The target is Prophage PssSM-03, from Pseudomonas.

Target sequence: MSRPFDMELFLAAVLTGSHSTRQRHLRQAKTIQAEIAKRWQRETPWAWQRKHLVWFLEHCLDESNEATRYYYLLTVRLLARRLEAPWAFTI

Starting nanobody binder, numbered sequentially along its chain: EVQLVESGGGLVQPGRSLTLSCAASGFTSSIAQMGWYRQAPGKQRELVAAITDDGTYLADSVKGRFTISRDNAKNSIYLQMNSLRPEDTALYYCAAHTKRYYSVTYWGQGTQVTVSS

Predicted complex (target, then binder):
Amino acid sequence: MSRPFDMELFLAAVLTGSHSTRQRHLRQAKTIQAEIAKRWQRETPWAWQRKHLVWFLEHCLDESNEATRYYYLLTVRLLARRLEAPWAFTI
Amino acid sequence: EVQLVESGGGLVQPGRSLTLSCAASGFTSSIAQMGWYRQAPGKQRELVAAITDDGTYLADSVKGRFTISRDNAKNSIYLQMNSLRPEDTALYYCAAHTKRYYSVTYWGQGTQVTVSS
């Protein structure tokens, strides 16, 4: 039996810190997943390229303050690390 | 065909131990990670443990009592459950992802664990 890709399982072994910190990264990762799926129809992180994450950082955070944008950058770096990708992200 | 098969559930008394097994078959690409979820009646599904090449995860509710391990040659994971409590009673599901770009989460059918006097 299969279901939509579960972001919690995907990130479980790389999330660290307090419960609230881990939940913040998970919520943000789910938002990133939803936005990339909506724009690019790539529903699993293993189908992502660097450009999808760059697109998210550049186009999906217009209503967010700088602290929130910074936390999303940390979540994107976590995702790239979990994907074992050599991607760097700059502002 | 992709299959995840759980085993090792049963009825046990509080304080006792069980080992759950999950054997994966039919995968044509590398399994990215595997894990255990549980769901008790009327409650939300909970991720209990996960394992990848880079590390493991255990939920706060089971740290110190449960451990997770993997045998890569058998594509199998194990959940060692010690000091079982009635609140650990649930249907335990194995879950897995592959590294394919069309990967979904694959689920087993579950194995029941019941902890009762």

All structures and binding effects described here are computed predictions, not experimental measurements.

The first mutant combines A32->D in CDR1 with H97->Q in CDR3, and its predicted affinity improves. Binder A32 rests against target W46, whereas D32 forms a salt bridge with target R82. Binder Q97 keeps the histidine's packing against target F5, L9 and F10 and adds a hydrogen bond to the backbone of target D6. Either new polar contact could account for the gain, since the mutations arrive together. Both are kept, and this mutant becomes the working design.

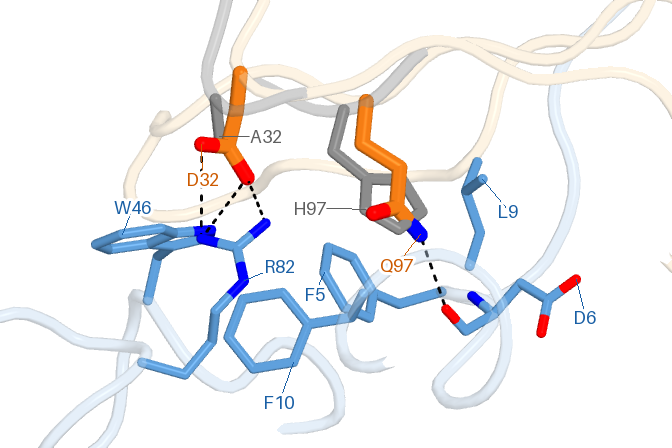
H97->Q and A32->D with target F5, D6, L9, F10, W46 and R82, showing old side chains in gray, new ones in orange and target residues in blue. The close-ups each come from a single predicted structure, whose polar contacts are dashed; the text goes by what most predictions agree on, which may be fewer bonds.

The S103->Q mutant, in CDR3, shows reduced predicted binding. Binder S103 fits against target F5 and makes a backbone hydrogen bond to target T44, while glutamine only grazes them. The longer side chain probably keeps this stretch of the loop from lying close to the target, and the serine stays.

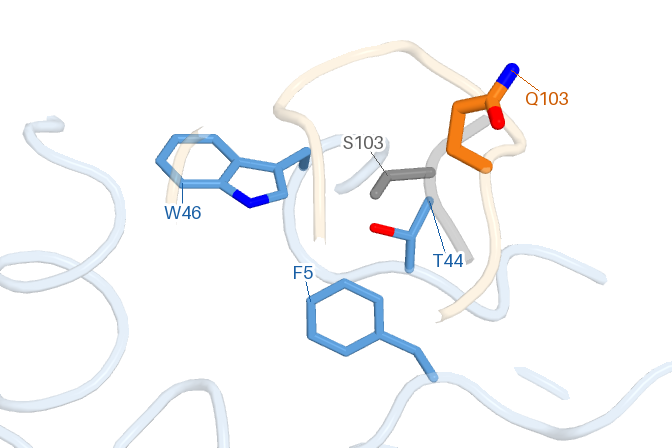
S103->Q with target F5, T44 and W46.

If M34->F in CDR1 is tested, it should come out level with the working design. Methionine and phenylalanine alike make only marginal contact with target L9, so the aromatic ring seems to find nothing new to cover. The mutation is not kept.

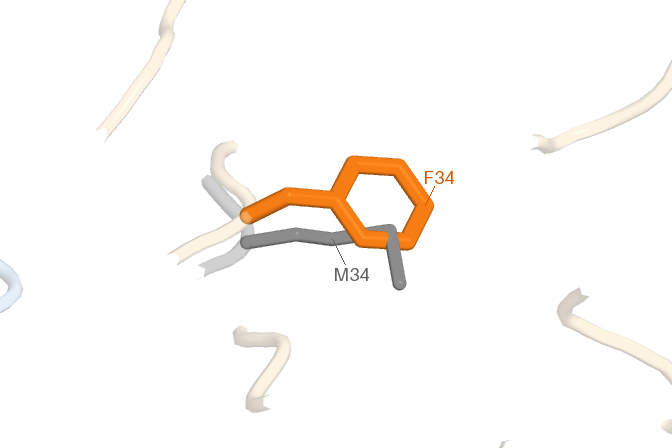
M34->F, with no target residue near enough to be drawn.

For the binder carrying V104->E in CDR3, the modelled association is on par with the working design. The valine packs against target S2, while the glutamate only brushes target S2 and R3. An acid might be expected to pair with the arginine, but no salt bridge forms in this model. Binder V104 is retained.

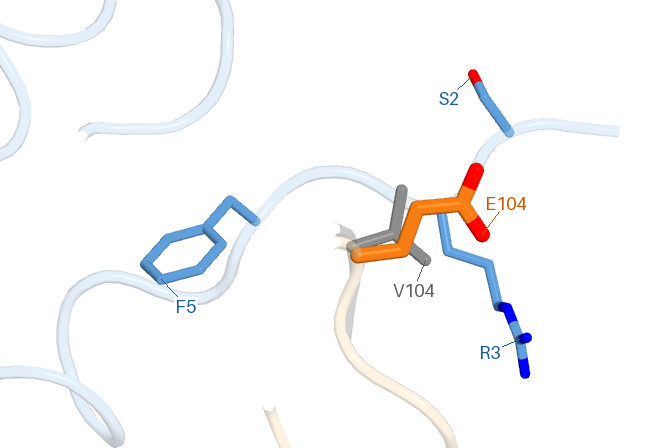
V104->E with target S2, R3 and F5.

Owing to G35->M in CDR1, the complex is predicted to weaken greatly. Binder G35 lies just within reach of target L9. The mutant cannot be placed reliably on the target, so its contacts are unknown. Glycine has no side chain, and a methionine may fill space needed by target L9 or by the binder's own neighboring residues. The glycine stays.

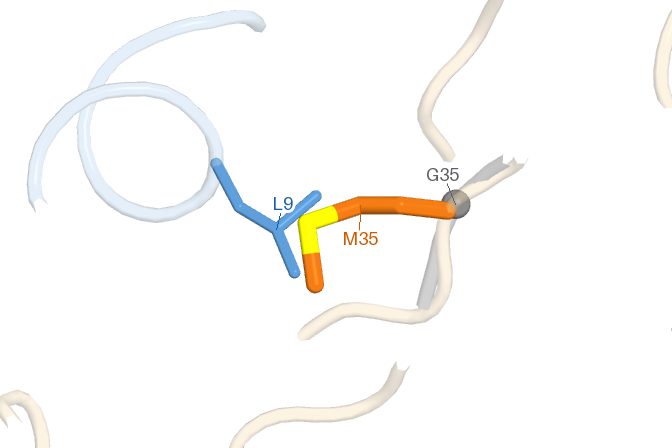
G35->M, overlaid on the working design's pose, with target L9.

For the CDR3 double mutant A95->L and Q97->W, the predicted affinity declines sharply. In the working design, binder A95 grazes target L9, and binder Q97 sits against target F5, L9 and F10 while bonding to the backbone of target D6. No dependable binding geometry emerges for the mutant. Crowding by the larger side chains is plausible, though neither can be blamed alone, and both are dropped.

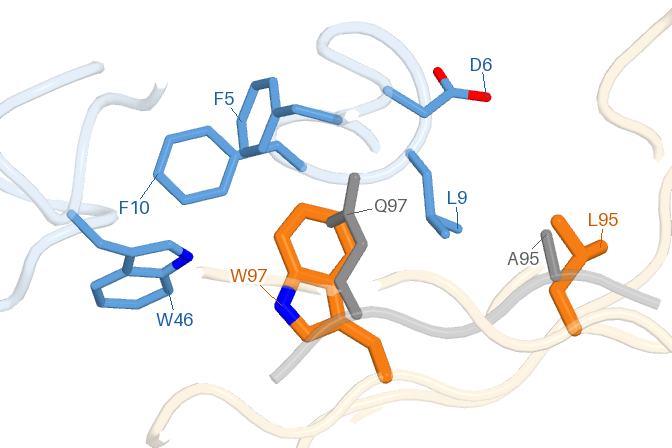
Q97->W and A95->L with target F5, D6, L9, F10 and W46.

The Q33->V mutant, in CDR1, shows greatly improved predicted binding. Binder Q33 packs against target L9 and hydrogen bonds to its backbone and to target R82. Valine keeps only the packing, while binder Y57 gains contact with target A13 and binder T105 gains a hydrogen bond to the backbone of target P4. A buried amide must shed its water, a cost that its hydrogen bonds do not always repay, so a compact nonpolar group probably fits better beside the leucine. V33 joins the working design.

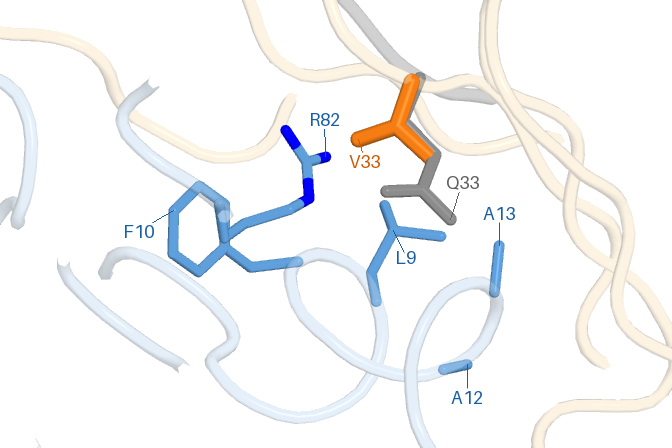
Q33->V with target L9, F10, A12, A13 and R82.

A binder with T56->S in CDR2 is expected to come out level with the working design. Both residues are at the limit of contact with target A13, so the lost methyl group probably matters little. Binder Y57 loses its packing against that alanine and binder D32 comes near the like-charged target E84, without evident cost. The threonine remains.

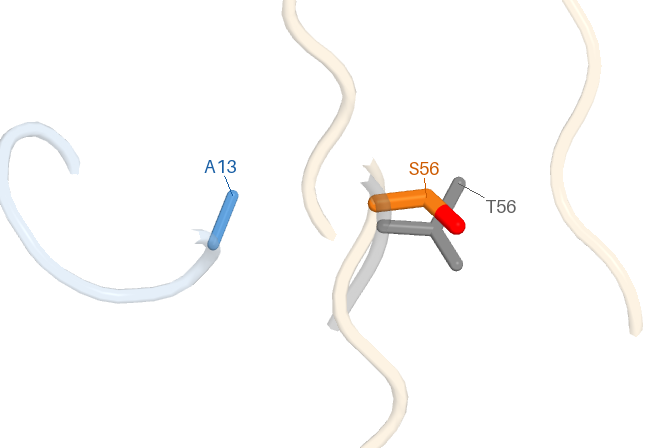
T56->S with target A13.

With Y102->M in CDR3, the predicted association matches that of the working design. Neither side chain does more than skim target T44, which suggests that this position contributes little to the interface. Binder R45 is no longer close to the positive charge of target R3, but no benefit follows, and the mutation is set aside.

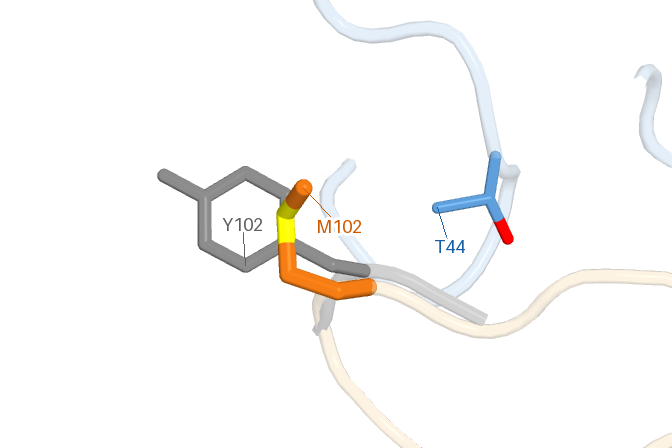
Y102->M with target T44.

With V33->E in CDR1 and T52->V in CDR2 together, the modelled complex weakens severely. Binder V33 lies against target L9, whereas binder T52 has only slight contact with target A13 and R82. The mutant's position on the target is too uncertain to read contacts from. Burying a charge beside the leucine is a likely problem, but an effect of the change at binder position 52 cannot be excluded. Neither is kept.

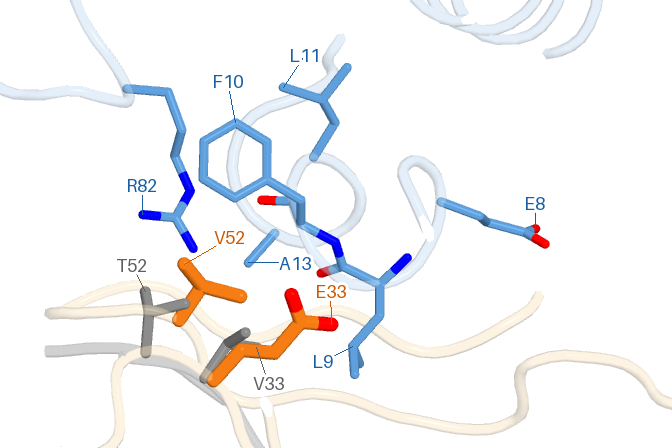
V33->E and T52->V, overlaid on the working design's pose, with target E8, L9, F10, L11, A13 and R82.

For the D32->R mutant, in CDR1, the computed affinity falls steeply. In the working design, binder D32 packs against target W46 and pairs with target R82. Arginine loses both interactions and sets a positive charge beside that of target R82. It does form a salt bridge with target E84, but this apparently cannot make up for the repulsion and lost packing. The aspartate stays.

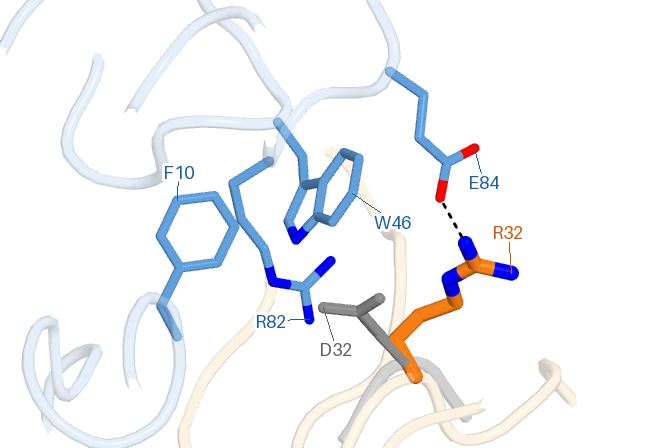
D32->R with target F10, W46, R82 and E84.

The R100->S mutant, in CDR3, shows improved binding in the prediction. Arginine and serine both lie at the fringe of target T44 and W46, and the contacts do not explain the gain. Removing a long, charged side chain with no partner may help, but that is conjecture. S100 is carried into the working design.

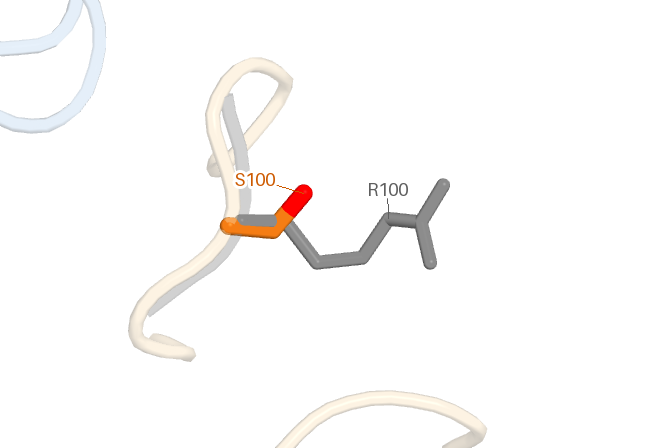
R100->S, with no target residue near enough to be drawn.

If S103->A in CDR3 is tested, it should finish even with the working design. Alanine keeps the contact with target F5 and packs against target T44, while the backbone hydrogen bond to that threonine passes to binder Y101. Elsewhere, some packing on target L9 and a hydrogen bond to target W46 are lost. The serine hydroxyl seems dispensable when the side chain stays small, but with no gain the mutation is not adopted.

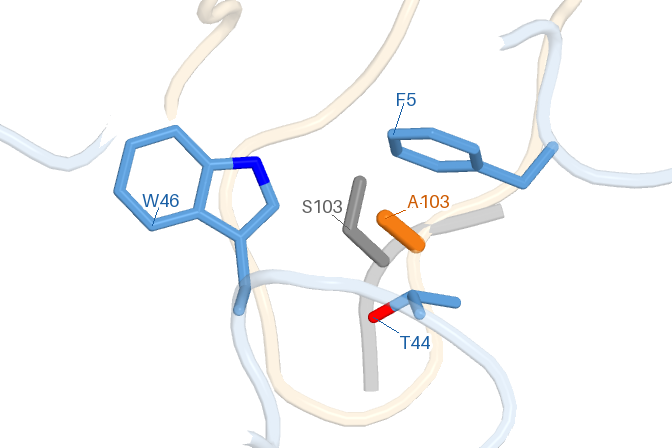
S103->A with target F5, T44 and W46.

For the binder carrying T56->S in CDR2 and Y101->G in CDR3, the computed association is on par with the working design. Binder position 56 again only grazes target A13. Glycine gives up the tyrosine's packing against target A47 and scarcely reaches target T44, W46 or A47. Unless the two mutations offset each other, the ring adds little. Neither is carried forward.

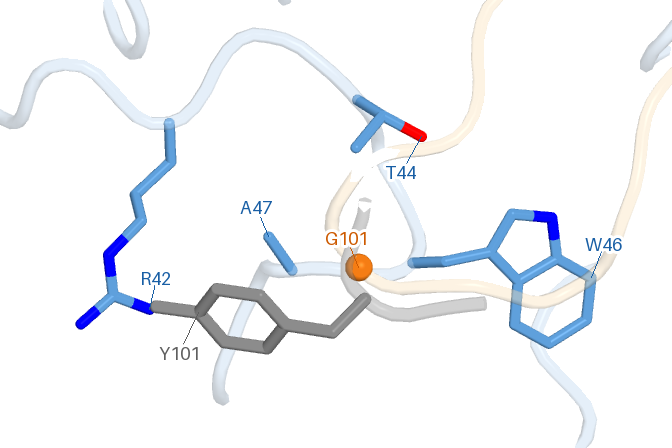
Y101->G with target R42, T44, W46 and A47.

Owing to S103->N in CDR3, the predicted complex weakens. Asparagine loses the serine's packing against target F5 and its backbone hydrogen bond to target T44. Binder Y37 also parts from target L9, and binder T98 loses its backbone hydrogen bond to target W46. With alanine tolerated and both amides disfavored, size is the likely constraint. The serine is retained.

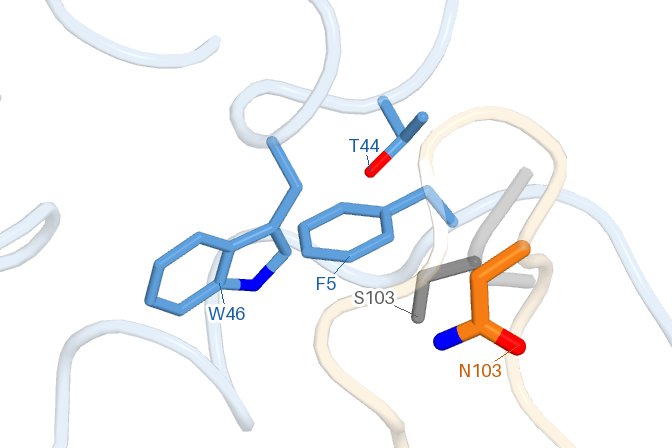
S103->N with target F5, T44 and W46.

For the mutant combining G55->W in CDR2 with V104->E in CDR3, the predicted affinity holds steady. Where the glycine hardly meets target A13, tryptophan lies against target A12, A13 and R82. The glutamate trades the valine's contact with target S2 for a salt bridge to target R3. Losses at target L9 and W46 may cancel these gains, so new contacts need not mean a better design. Both mutations are left behind.

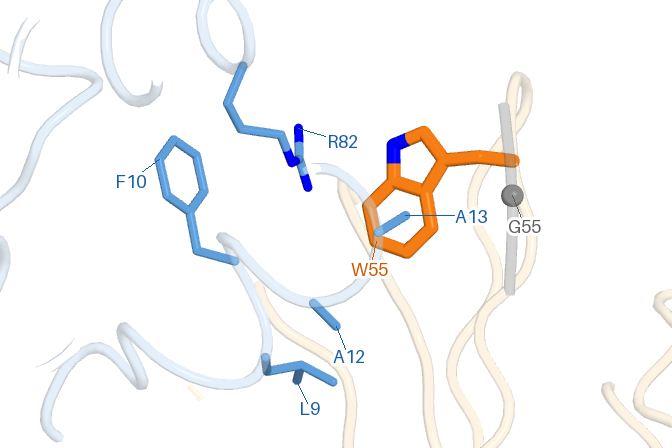
G55->W with target L9, F10, A12, A13 and R82.

The Y101->I mutant, in CDR3, shows essentially unchanged predicted binding. Isoleucine preserves the tyrosine's contact with target A47 and also reaches target W46. Together with the glycine result, this suggests a position with little preference for side-chain size. The tyrosine stays.

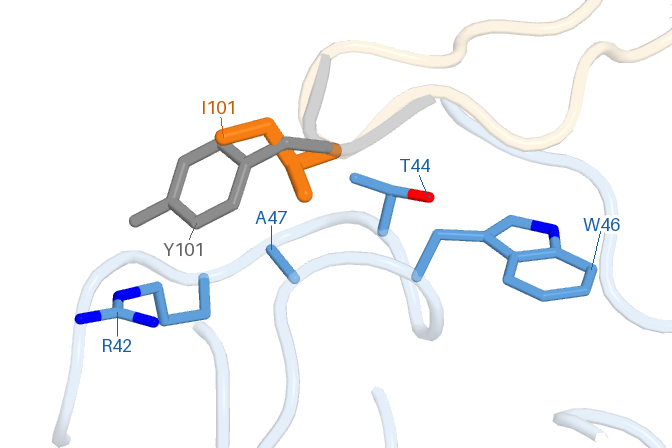
Y101->I with target R42, T44, W46 and A47.

If Q97->Y in CDR3 is tested, it should come out far behind the working design. Tyrosine keeps the contacts with target F5 and L9, extends to target F10 and W46, and hydrogen bonds to target R82, but gives up the glutamine's bond to the backbone of target D6. Binder Y37, Y57 and T98 also lose contacts with target L9, A13 and W46, respectively. The ring probably wedges the surrounding interface apart, and the glutamine is kept.

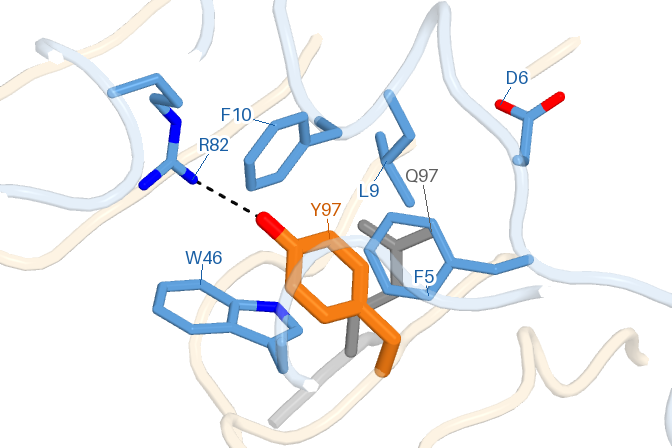
Q97->Y with target F5, D6, L9, F10, W46 and R82.

For the binder carrying K99->R in CDR3, the modelled association is comparable to that of the working design. Both residues lie along target W46 and form a salt bridge with target E84. A long side chain with a positive tip appears to serve in either form, and the lysine remains.

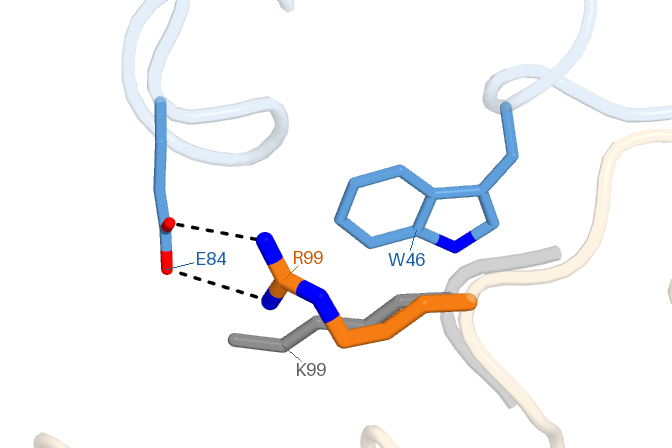
K99->R with target W46 and E84.

The best design overall carries A32->D, Q33->V, H97->Q and R100->S. It is predicted to bind far better than the starting binder, and its interface is modelled with confidence.

Final sequence: EVQLVESGGGLVQPGRSLTLSCAASGFTSSIDVMGWYRQAPGKQRELVAAITDDGTYLADSVKGRFTISRDNAKNSIYLQMNSLRPEDTALYYCAAQTKSYYSVTYWGQGTQVTVSS

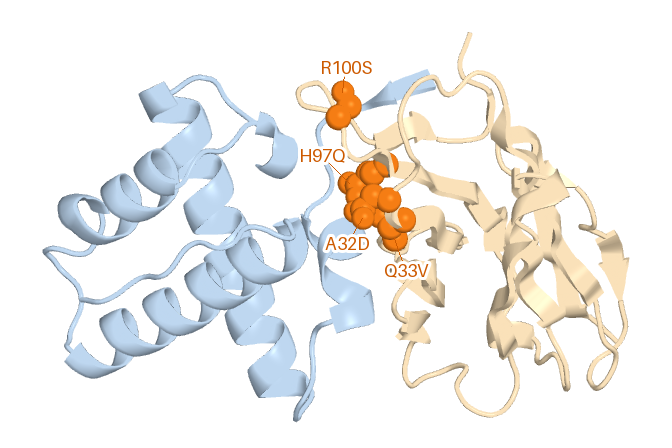
The whole final complex, with the target in pale blue, the binder in pale orange and the side chains that differ from the start as orange spheres.

The predictions favor a binder that fits closely around target F5 and L9 with modestly sized side chains. Binder position 33 does best with a compact, nonpolar valine against target L9, and position 97 with a glutamine that packs while bonding to the backbone of target D6. Binder position 103 suits serine or alanine, and position 35 is best left as glycine. Beside target W46, the favored charges are an acid at binder position 32 for target R82 and a lysine or arginine at binder position 99 for target E84.

Around this center, binder Y37 and L47 cover target L9, binder Y57 meets target A12 and A13, and binder D60 pairs with target R22. Binder T105 and W107 make backbone hydrogen bonds to target R3 and M1. These supporting residues are not varied, so their individual worth is untested. Serine is preferred to arginine at binder position 100, while positions 34, 55, 56, 101, 102 and 104 tolerate the mutations tried. The predictions argue against bulk at binder positions 35, 97 and 103, a positive charge at 32 and, less certainly because they appear only in double mutants, a charge at 33 or a larger residue at 95.